# Recognizing a strand edge on chromate reductase

The edge of a protein sheet poses a double chemical problem. Its backbone amides and carbonyls need hydrogen-bond partners in a precise geometry, while the side chains around them, some oily and some charged, must each be accommodated as water leaves. Here a 91-residue minibinder meets such a site on a bacterial class I chromate reductase, a flavoprotein. Every structure and binding outcome below comes from computational prediction, and none has been measured in the laboratory.

Target sequence: MANYQIGVIVGSIRKEAWSLKLANALIALAPESLNLKIIEIGHLSLFNQDYEMTPPEPWVEFKKQISALDGVLFVTPEHNRSIPSALKNALDIASRPYGHNAWHGKPGAVVSNSPGGPGAFGANHHLRQCFVFLNILCMQQPEAYIGHIANLFDDNNNINNQGTKDFLSQFMSAFAAWIETHVKQ

Starting binder: SDKLKVEVKVEGDKEIEIEAEDDGNGVLTIRVKRNGKTHVITVVIPNPKELTEEDKEILKEMIKRLVRKARGLSDDDDDDEDIEIEIEVEN

In silico complex, binder last:
């Protein structure tokens, strides 16, 4: 049985982030072919081109983590109609130096969330725009926008809505098929 | 429980098929099929009664973007006047 290594990148770095709870729920609903682990980004110093050729150790270790993945799942809230700053920073760090982009050719997907109704539509699409340049192979369908995120969890941090759980399971199954299609044998 | 009723009408395009379904579980699925290709978005809205008017306008824009994509139109096109969207909460 194939066992694909998937990095889960959570856009919010705060302790009680809804995106983190959503990421954990997605991991729990994933097919057995996916081995998903959250990759931390909150410790990464702000990208600065002066250090591109002399990178701090955390940047080097992060880039190694990304390089080793079969695919990447982004779970992100929306800040100012865009992705959080820590997420953009992580994208920048692993994309450099020029010609050594660790994101290149990685199949990926996005699940966005917000406390509001539309589920972070702006952030979702801004992230997809980044994927075009980074050559992340984004799963095009289904698109997932998780609104009213604060109302989706019970006291044990499990999804409390069967329709939502079914959709998220379907999403993760589609993602697994996407990974299988695009990962080198 | 409460449901979103979403009706989408595109004047003058007989090749487009649009289905919007909320099954009462907070999952709104919108499918736009044209020329054998299907484009799907799914929006999870567990509490439809909490949608603000601003939320509804954003949801309308999400639907219009999906329709434009299915029709091969760019996002820079201002020609939305043939797309009518009604969003209501049903009990």
């Amino acid at each position: 049985m194939a066992n694909y290594q998937i990095g889960v990148i959570v856009g919010s770095i705060r302790k009680e982030a809804w995106s983190l709870k959503l990421a954990n729920a997605l991991i729990a609903l994933a097919p057995e072919s996916l081995n998903l682990k959250i990759i931390e980004i909150g410790h990464l110093s702000l990208f600065n081109q002066d250090y591109e050729m002399t990178p701090p150790e955390p940047w080097v270790e992060f880039k190694k983590q990304i390089s080793a993945l079969d695919g990447v799942l982004f779970v992100t809230p929306e800040h100012n109609r865009s992705i959080p700053s820590a997420l953009k920073n992580a994208l920048d760090i692993a994309s450099r130096p020029y010609g050594h982009n660790a994101w290149h050719g990685k199949p990926g997907a996005v699940v966005s969330n917000s406390p509001g109704g539309p589920g972070a539509f702006g952030a979702n699409h801004h992230l997809r725009q980044c994927f075009v340049f980074l050559n992340i192979l984004c799963m095009q369908q289904p698109e997932a926008y998780i609104g009213h995120i604060a109302n989706l969890f019970d006291d044990n941090n499990n999804i409390n809505n069967q329709g939502t759980k079914d959709f998220l399971s379907q999403f993760m199954s589609a993602f697994a098929a996407w990974i299988e299609t695009h990962v080198k044998q | 429980s409460d449901k979103l009723k979403v009706e989408v009408k595109v004047e003058g395009d007989k090749e487009i098929e649009i289905e919007a379904e909320d099954d009462g579980n907070g999952v709104l699925t919108i499918r736009v099929k044209r020329n054998g290709k299907t484009h799907v978005i799914t929006v999870v809205i567990p509490n439809p009664k909490e949608l603000t008017e601003e939320d509804k306008e954003i949801l309308k824009e999400m639907i219009k973007r999906l329709v434009r994509k299915a029709r091969g139109l760019s996002d820079d096109d201002d020609d939305d006047e043939d797309i009518e969207i009604e969003i209501e909460v049903e009990n």

The binder's fourth strand runs alongside a target strand, with binder Thr42 and Val44 pairing, backbone to backbone, with target Glu143, Tyr145 and Gly147. Next to it, the binder's first helix covers target Pro118 and Phe121. Each mutant is made from and compared with the template, the best design so far.

## The paired strand and the loop beyond it

The first mutant combines T42P and N47P and is predicted to impair binding severely. In the template, binder Thr42 pairs with the target strand and rests against target Phe167, while the loop residue Asn47 makes a backbone hydrogen bond to target His148. The mutant has no reliable bound arrangement. Proline lacks an amide hydrogen and restricts the backbone, so either swap could be responsible.

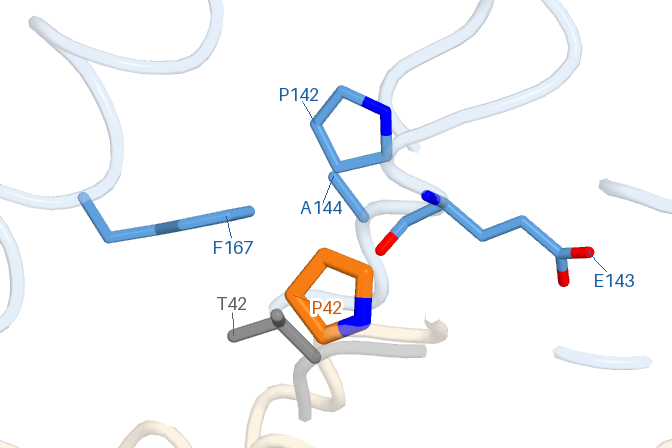
T42P, with the mutant laid onto the template's pose, shows the old side chain in gray, the new in orange, and target Pro142, Glu143, Ala144 and Phe167 in blue. The close-ups each come from a single predicted structure, whose polar contacts are dashed; the text counts only contacts that most of the models share.

T42R, made alone, is expected to hurt. Arginine could in principle keep threonine's backbone bonds to target Glu143 and Tyr145, yet the binder can no longer be placed with confidence. A long, charged side chain probably suits the space beside target Phe167 less well than a short, branched one.

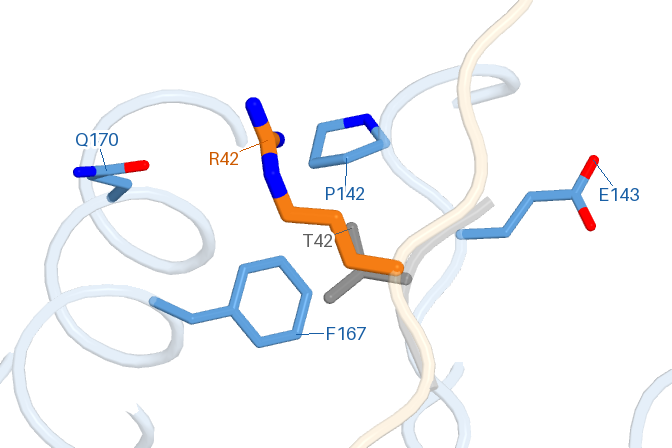
T42R is shown with target Pro142, Glu143, Phe167 and Gln170.

One position earlier, I41M is predicted to improve binding, and this mutant becomes the template. Methionine lies against target Glu143 and Tyr145 just as isoleucine does, but the neighboring binder Val40 gains a backbone hydrogen bond with Glu143. The flexible, unbranched side chain may let the strands settle into a longer pairing.

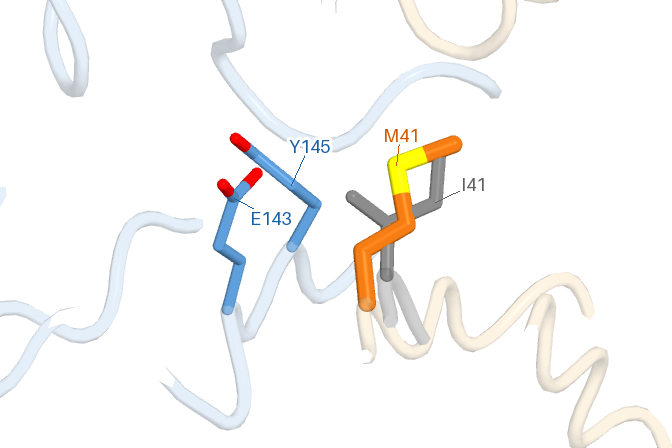
I41M is shown beside target Glu143 and Tyr145.

The calculation disfavors L51I, in the loop leading to the helix. Binder Leu51 rests on target Gly117, whereas isoleucine only grazes target His148. Binder Val43 and Ile45 pick up contacts with target Pro118 and Gly117, respectively, without making up the difference. Leucine's shape may better fit the exposed backbone at this glycine.

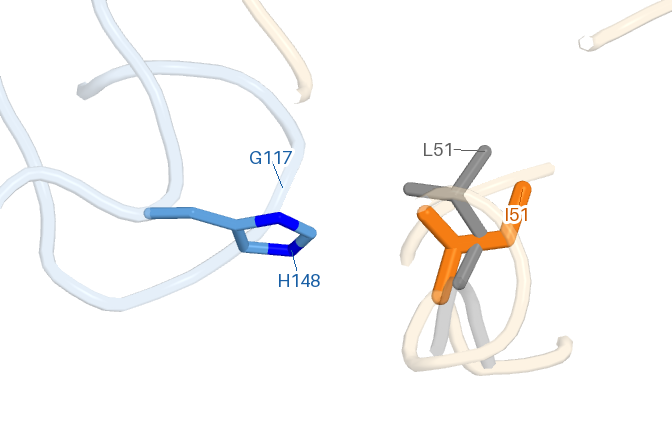
L51I appears with target Gly117 and His148.

## The strand and the neighboring helix

Together, T38S and K69H are expected to hurt badly. In the template, binder Thr38 only brushes target Gln141, while Lys69 reaches from the helix to form a salt bridge with target Glu143. No dependable complex emerges for the mutant. Histidine is shorter than lysine and mostly neutral, making loss of that bridge a plausible cause, though a contribution from T38S cannot be excluded.

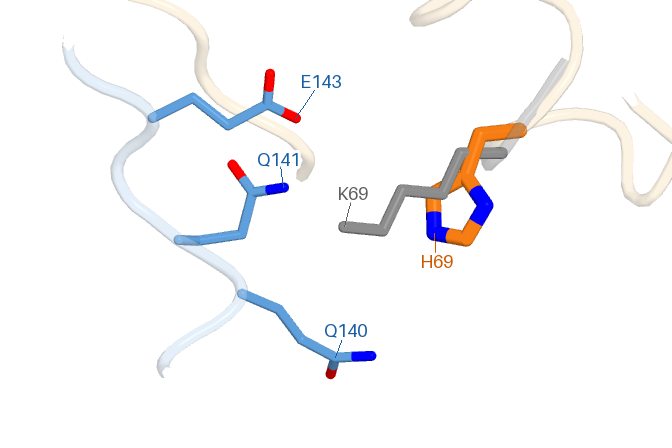
K69H is shown near target Gln140, Gln141 and Glu143.

The mutant carrying V44F and L66N is strongly disfavored. Binder Val44 normally nestles among target Ile146, Leu152 and Thr164, and Leu66 lightly touches target Glu143. After the swaps, the binder's placement is uncertain. Phenylalanine may crowd the valine site, and asparagine may weaken the helix, but the two effects cannot be separated.

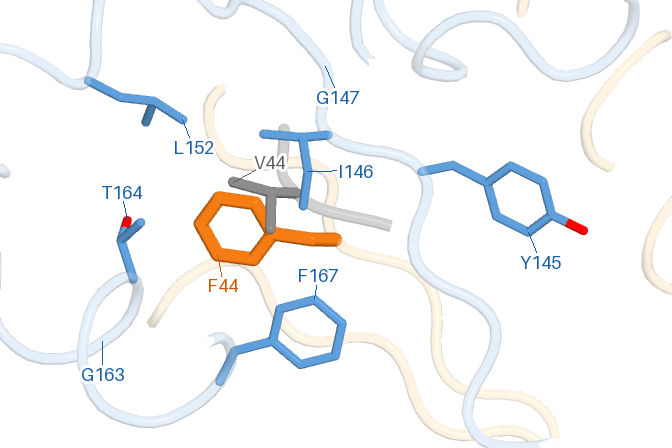
V44F is shown among target Tyr145, Ile146, Gly147, Leu152, Gly163, Thr164 and Phe167.

On its own, L66F is predicted to impair binding. The new ring presses against target Glu143, which leucine scarcely reaches. More contact need not be better contact: phenylalanine may screen the carboxylate from water while offering no polar partner in return.

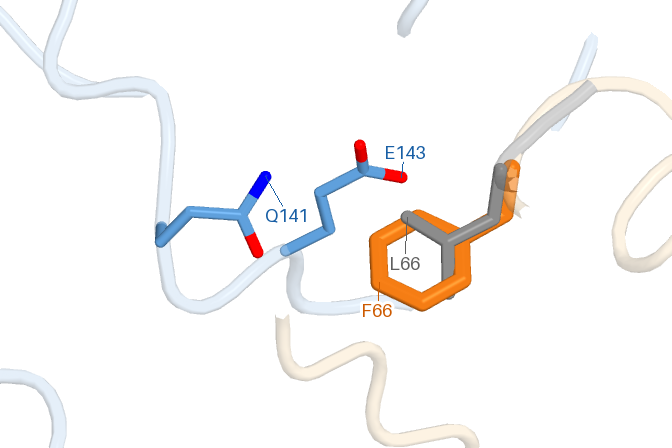
L66F appears beside target Gln141 and Glu143.

## Side chains along the strand and its exit

N47W is expected to hurt. Binder Asn47 makes its backbone hydrogen bond to target His148 just beyond the strand, and with tryptophan there the calculation finds no convincing bound position. The large indole may be hard to accommodate where the loop approaches the target, although there are no reliable contacts to confirm this.

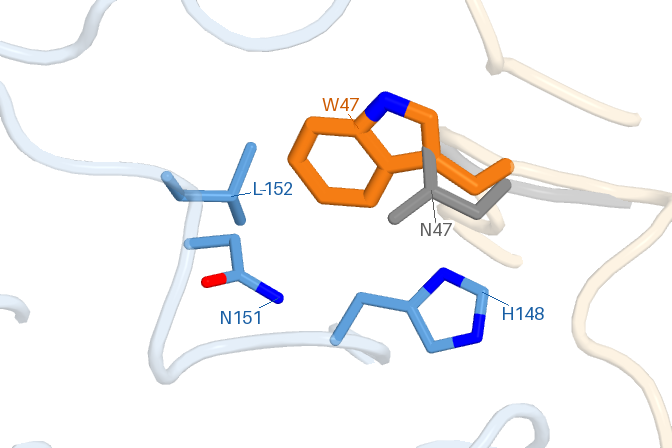
N47W is shown with target His148, Asn151 and Leu152.

The pair T42V and L73Q is predicted to improve binding greatly, and both swaps join I41M in the template. Binder Val42 keeps threonine's backbone bonds to target Glu143 and Tyr145 and its contact with Phe167. Binder position 73 has no lasting target contact before or after, while Lys69 gains a hydrogen bond to target Gln140. Valine replaces a hydroxyl with a methyl group and retains the branched shape that suits a strand, so it plausibly makes a better neighbor for an aromatic ring. Neither swap is tested alone, however, and Gln73 could contribute indirectly.

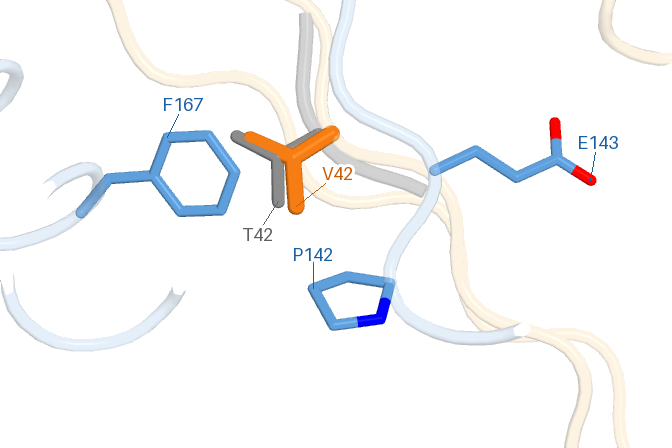
T42V appears with target Pro142, Glu143 and Phe167.

M41K is heavily disfavored by the calculation. Lysine retains methionine's packing against target Glu143 and Tyr145, and adds a salt bridge to Glu143 and hydrogen bonds to His125 and Tyr145. Binder Val43 and Ile58 also gain contacts, so the contacts alone do not explain the result. One possibility is that stripping water from the charged amine costs more than its new partners repay.

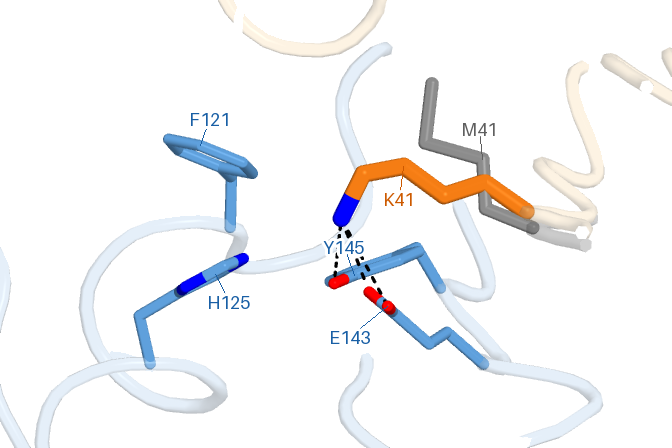
M41K is shown among target Phe121, His125, Glu143 and Tyr145.

With N47T, predicted binding is essentially unchanged, and the template keeps asparagine. Threonine preserves the backbone bond to target His148 and adds hydrogen bonds to His148 and Asn151. These may merely replace bonds to water. Set beside the tryptophan result, this suggests that the position accommodates small polar residues more readily than bulky ones.

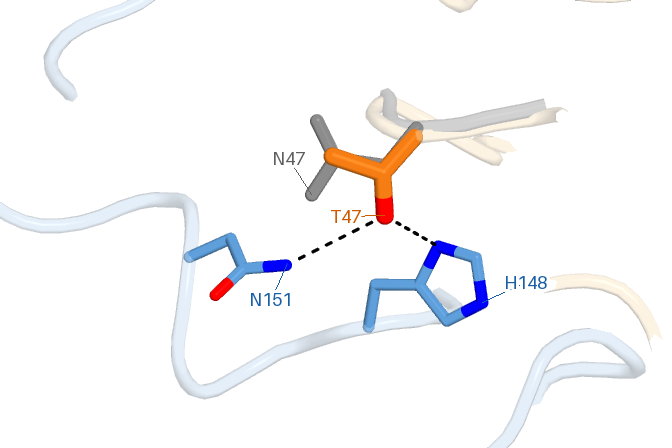
N47T appears beside target His148 and Asn151.

Combining V44H with I45N is expected to hurt considerably. Binder His44 keeps valine's strand pairing and packing, and adds hydrogen bonds to target Thr164 and the Gly147 backbone. Binder Asn45 bonds to and leans on target His148, which isoleucine only skims, and Arg65 gains a salt bridge to target Glu143. However, binder Val40, Met41 and Pro46 lose their respective packing against target Pro142, Glu143 and Leu152. The polar gains seem to come at the expense of close fit along the strand, through either swap or both.

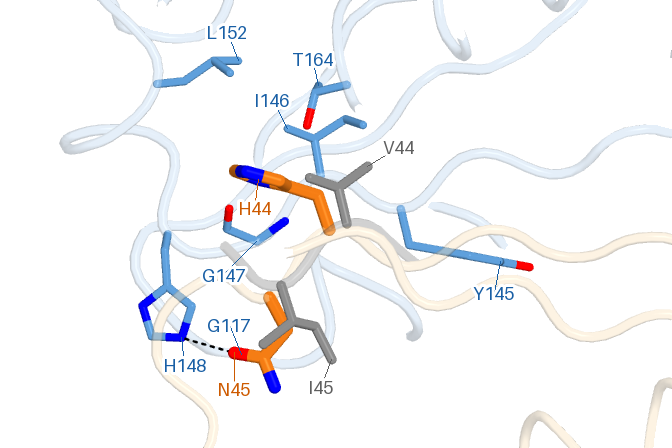
V44H and I45N are shown with target Gly117, Tyr145, Ile146, Gly147, His148, Leu152 and Thr164.

## The helix face and the polar rim

L66K is expected neither to help nor to hurt, and is not carried forward. Where leucine hardly meets target Glu143, lysine lies against it, forms a salt bridge with it and hydrogen-bonds to target Gln141. This polar patch appears to tolerate an amine better than an aromatic ring, but the new bonds may only balance the cost of displacing water and immobilizing a flexible chain.

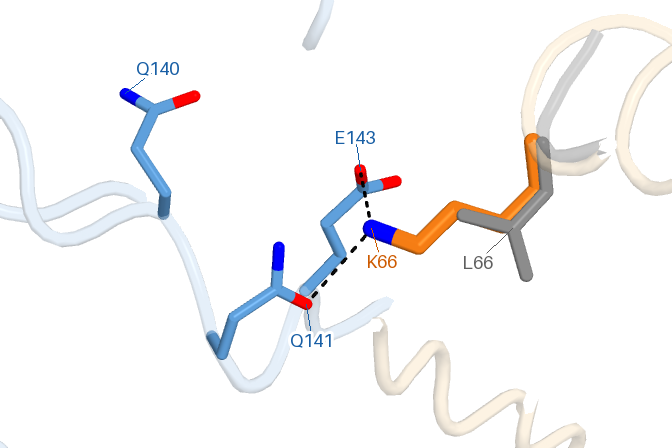
L66K appears near target Gln140, Gln141 and Glu143.

The double swap I45T and D55G is predicted to impair binding sharply. Binder position 45 loses its faint contact with target Gly117 and still only grazes His148. Binder Asp55 sits against target Pro118, which glycine hardly reaches, although binder Val43 gains a contact there. Glycine could both uncover the proline and loosen the helix, while threonine could weaken the loop's nonpolar packing. Their shares remain unresolved.

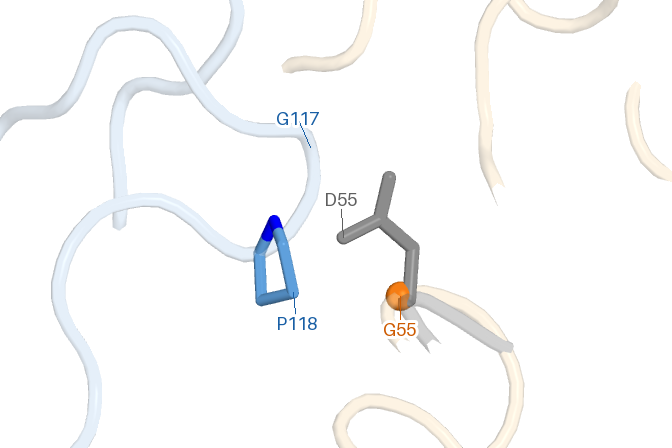
D55G is shown beside target Gly117 and Pro118.

The calculation is largely indifferent to H39N with D79N, so the template stands. Binder Asn39 hydrogen-bonds to and rests against target Gln141, which histidine only brushes, and binder position 79 makes no persistent target contact in either form. Again, an added polar contact brings no clear predicted gain.

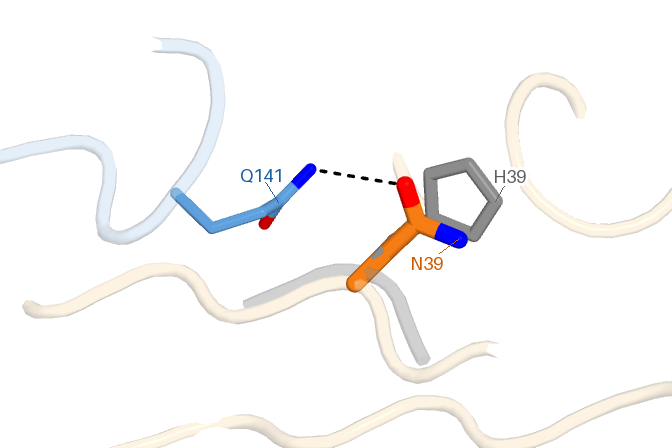
H39N appears with target Gln141.

## What the site asks of a binder

The best design overall carries I41M, T42V and L73Q. It is strongly favored over the starting binder, and its interface is predicted with confidence.

Final binder: SDKLKVEVKVEGDKEIEIEAEDDGNGVLTIRVKRNGKTHVMVVVIPNPKELTEEDKEILKEMIKRLVRKARGQSDDDDDDEDIEIEIEVEN

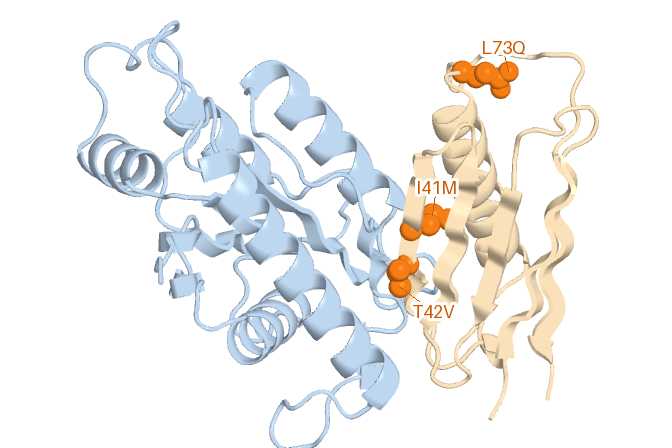
The whole final complex shows the target in pale blue and the binder in pale orange, with side chains that differ from the start as orange spheres.

The predictions favor a binder strand whose positions 40, 42 and 44 pair with the target backbone from Glu143 to Gly147, and whose side chains are nonpolar and modest in size. They prefer methionine at binder position 41 against target Glu143 and Tyr145. The favored design also has valine at 42 beside target Phe167, and valine at 44 among target Ile146, Leu152 and Thr164. At binder position 47, a small polar residue, asparagine or threonine, maintains the backbone bond to target His148.

Around this strand, the favored design keeps binder Leu51 on target Gly117 and covers target Pro118 and Phe121 with Asp55, Ile58, Met62 and Arg65. Binder Glu54 and Lys69 supply opposite charges to target Arg81 and Glu143, although none of these helix positions is tested alone.

The calculations argue against a positive charge at binder positions 41 or 42, a bulky ring at 47 or 66, and isoleucine at 51. With less certainty, because the swaps come in pairs, they also discourage proline in the strand or its exit, rings at 44, polar residues at 45, glycine at 55 and loss of Lys69. At this site, they favor backbone pairing and close nonpolar fit over additional side-chain hydrogen bonds and salt bridges.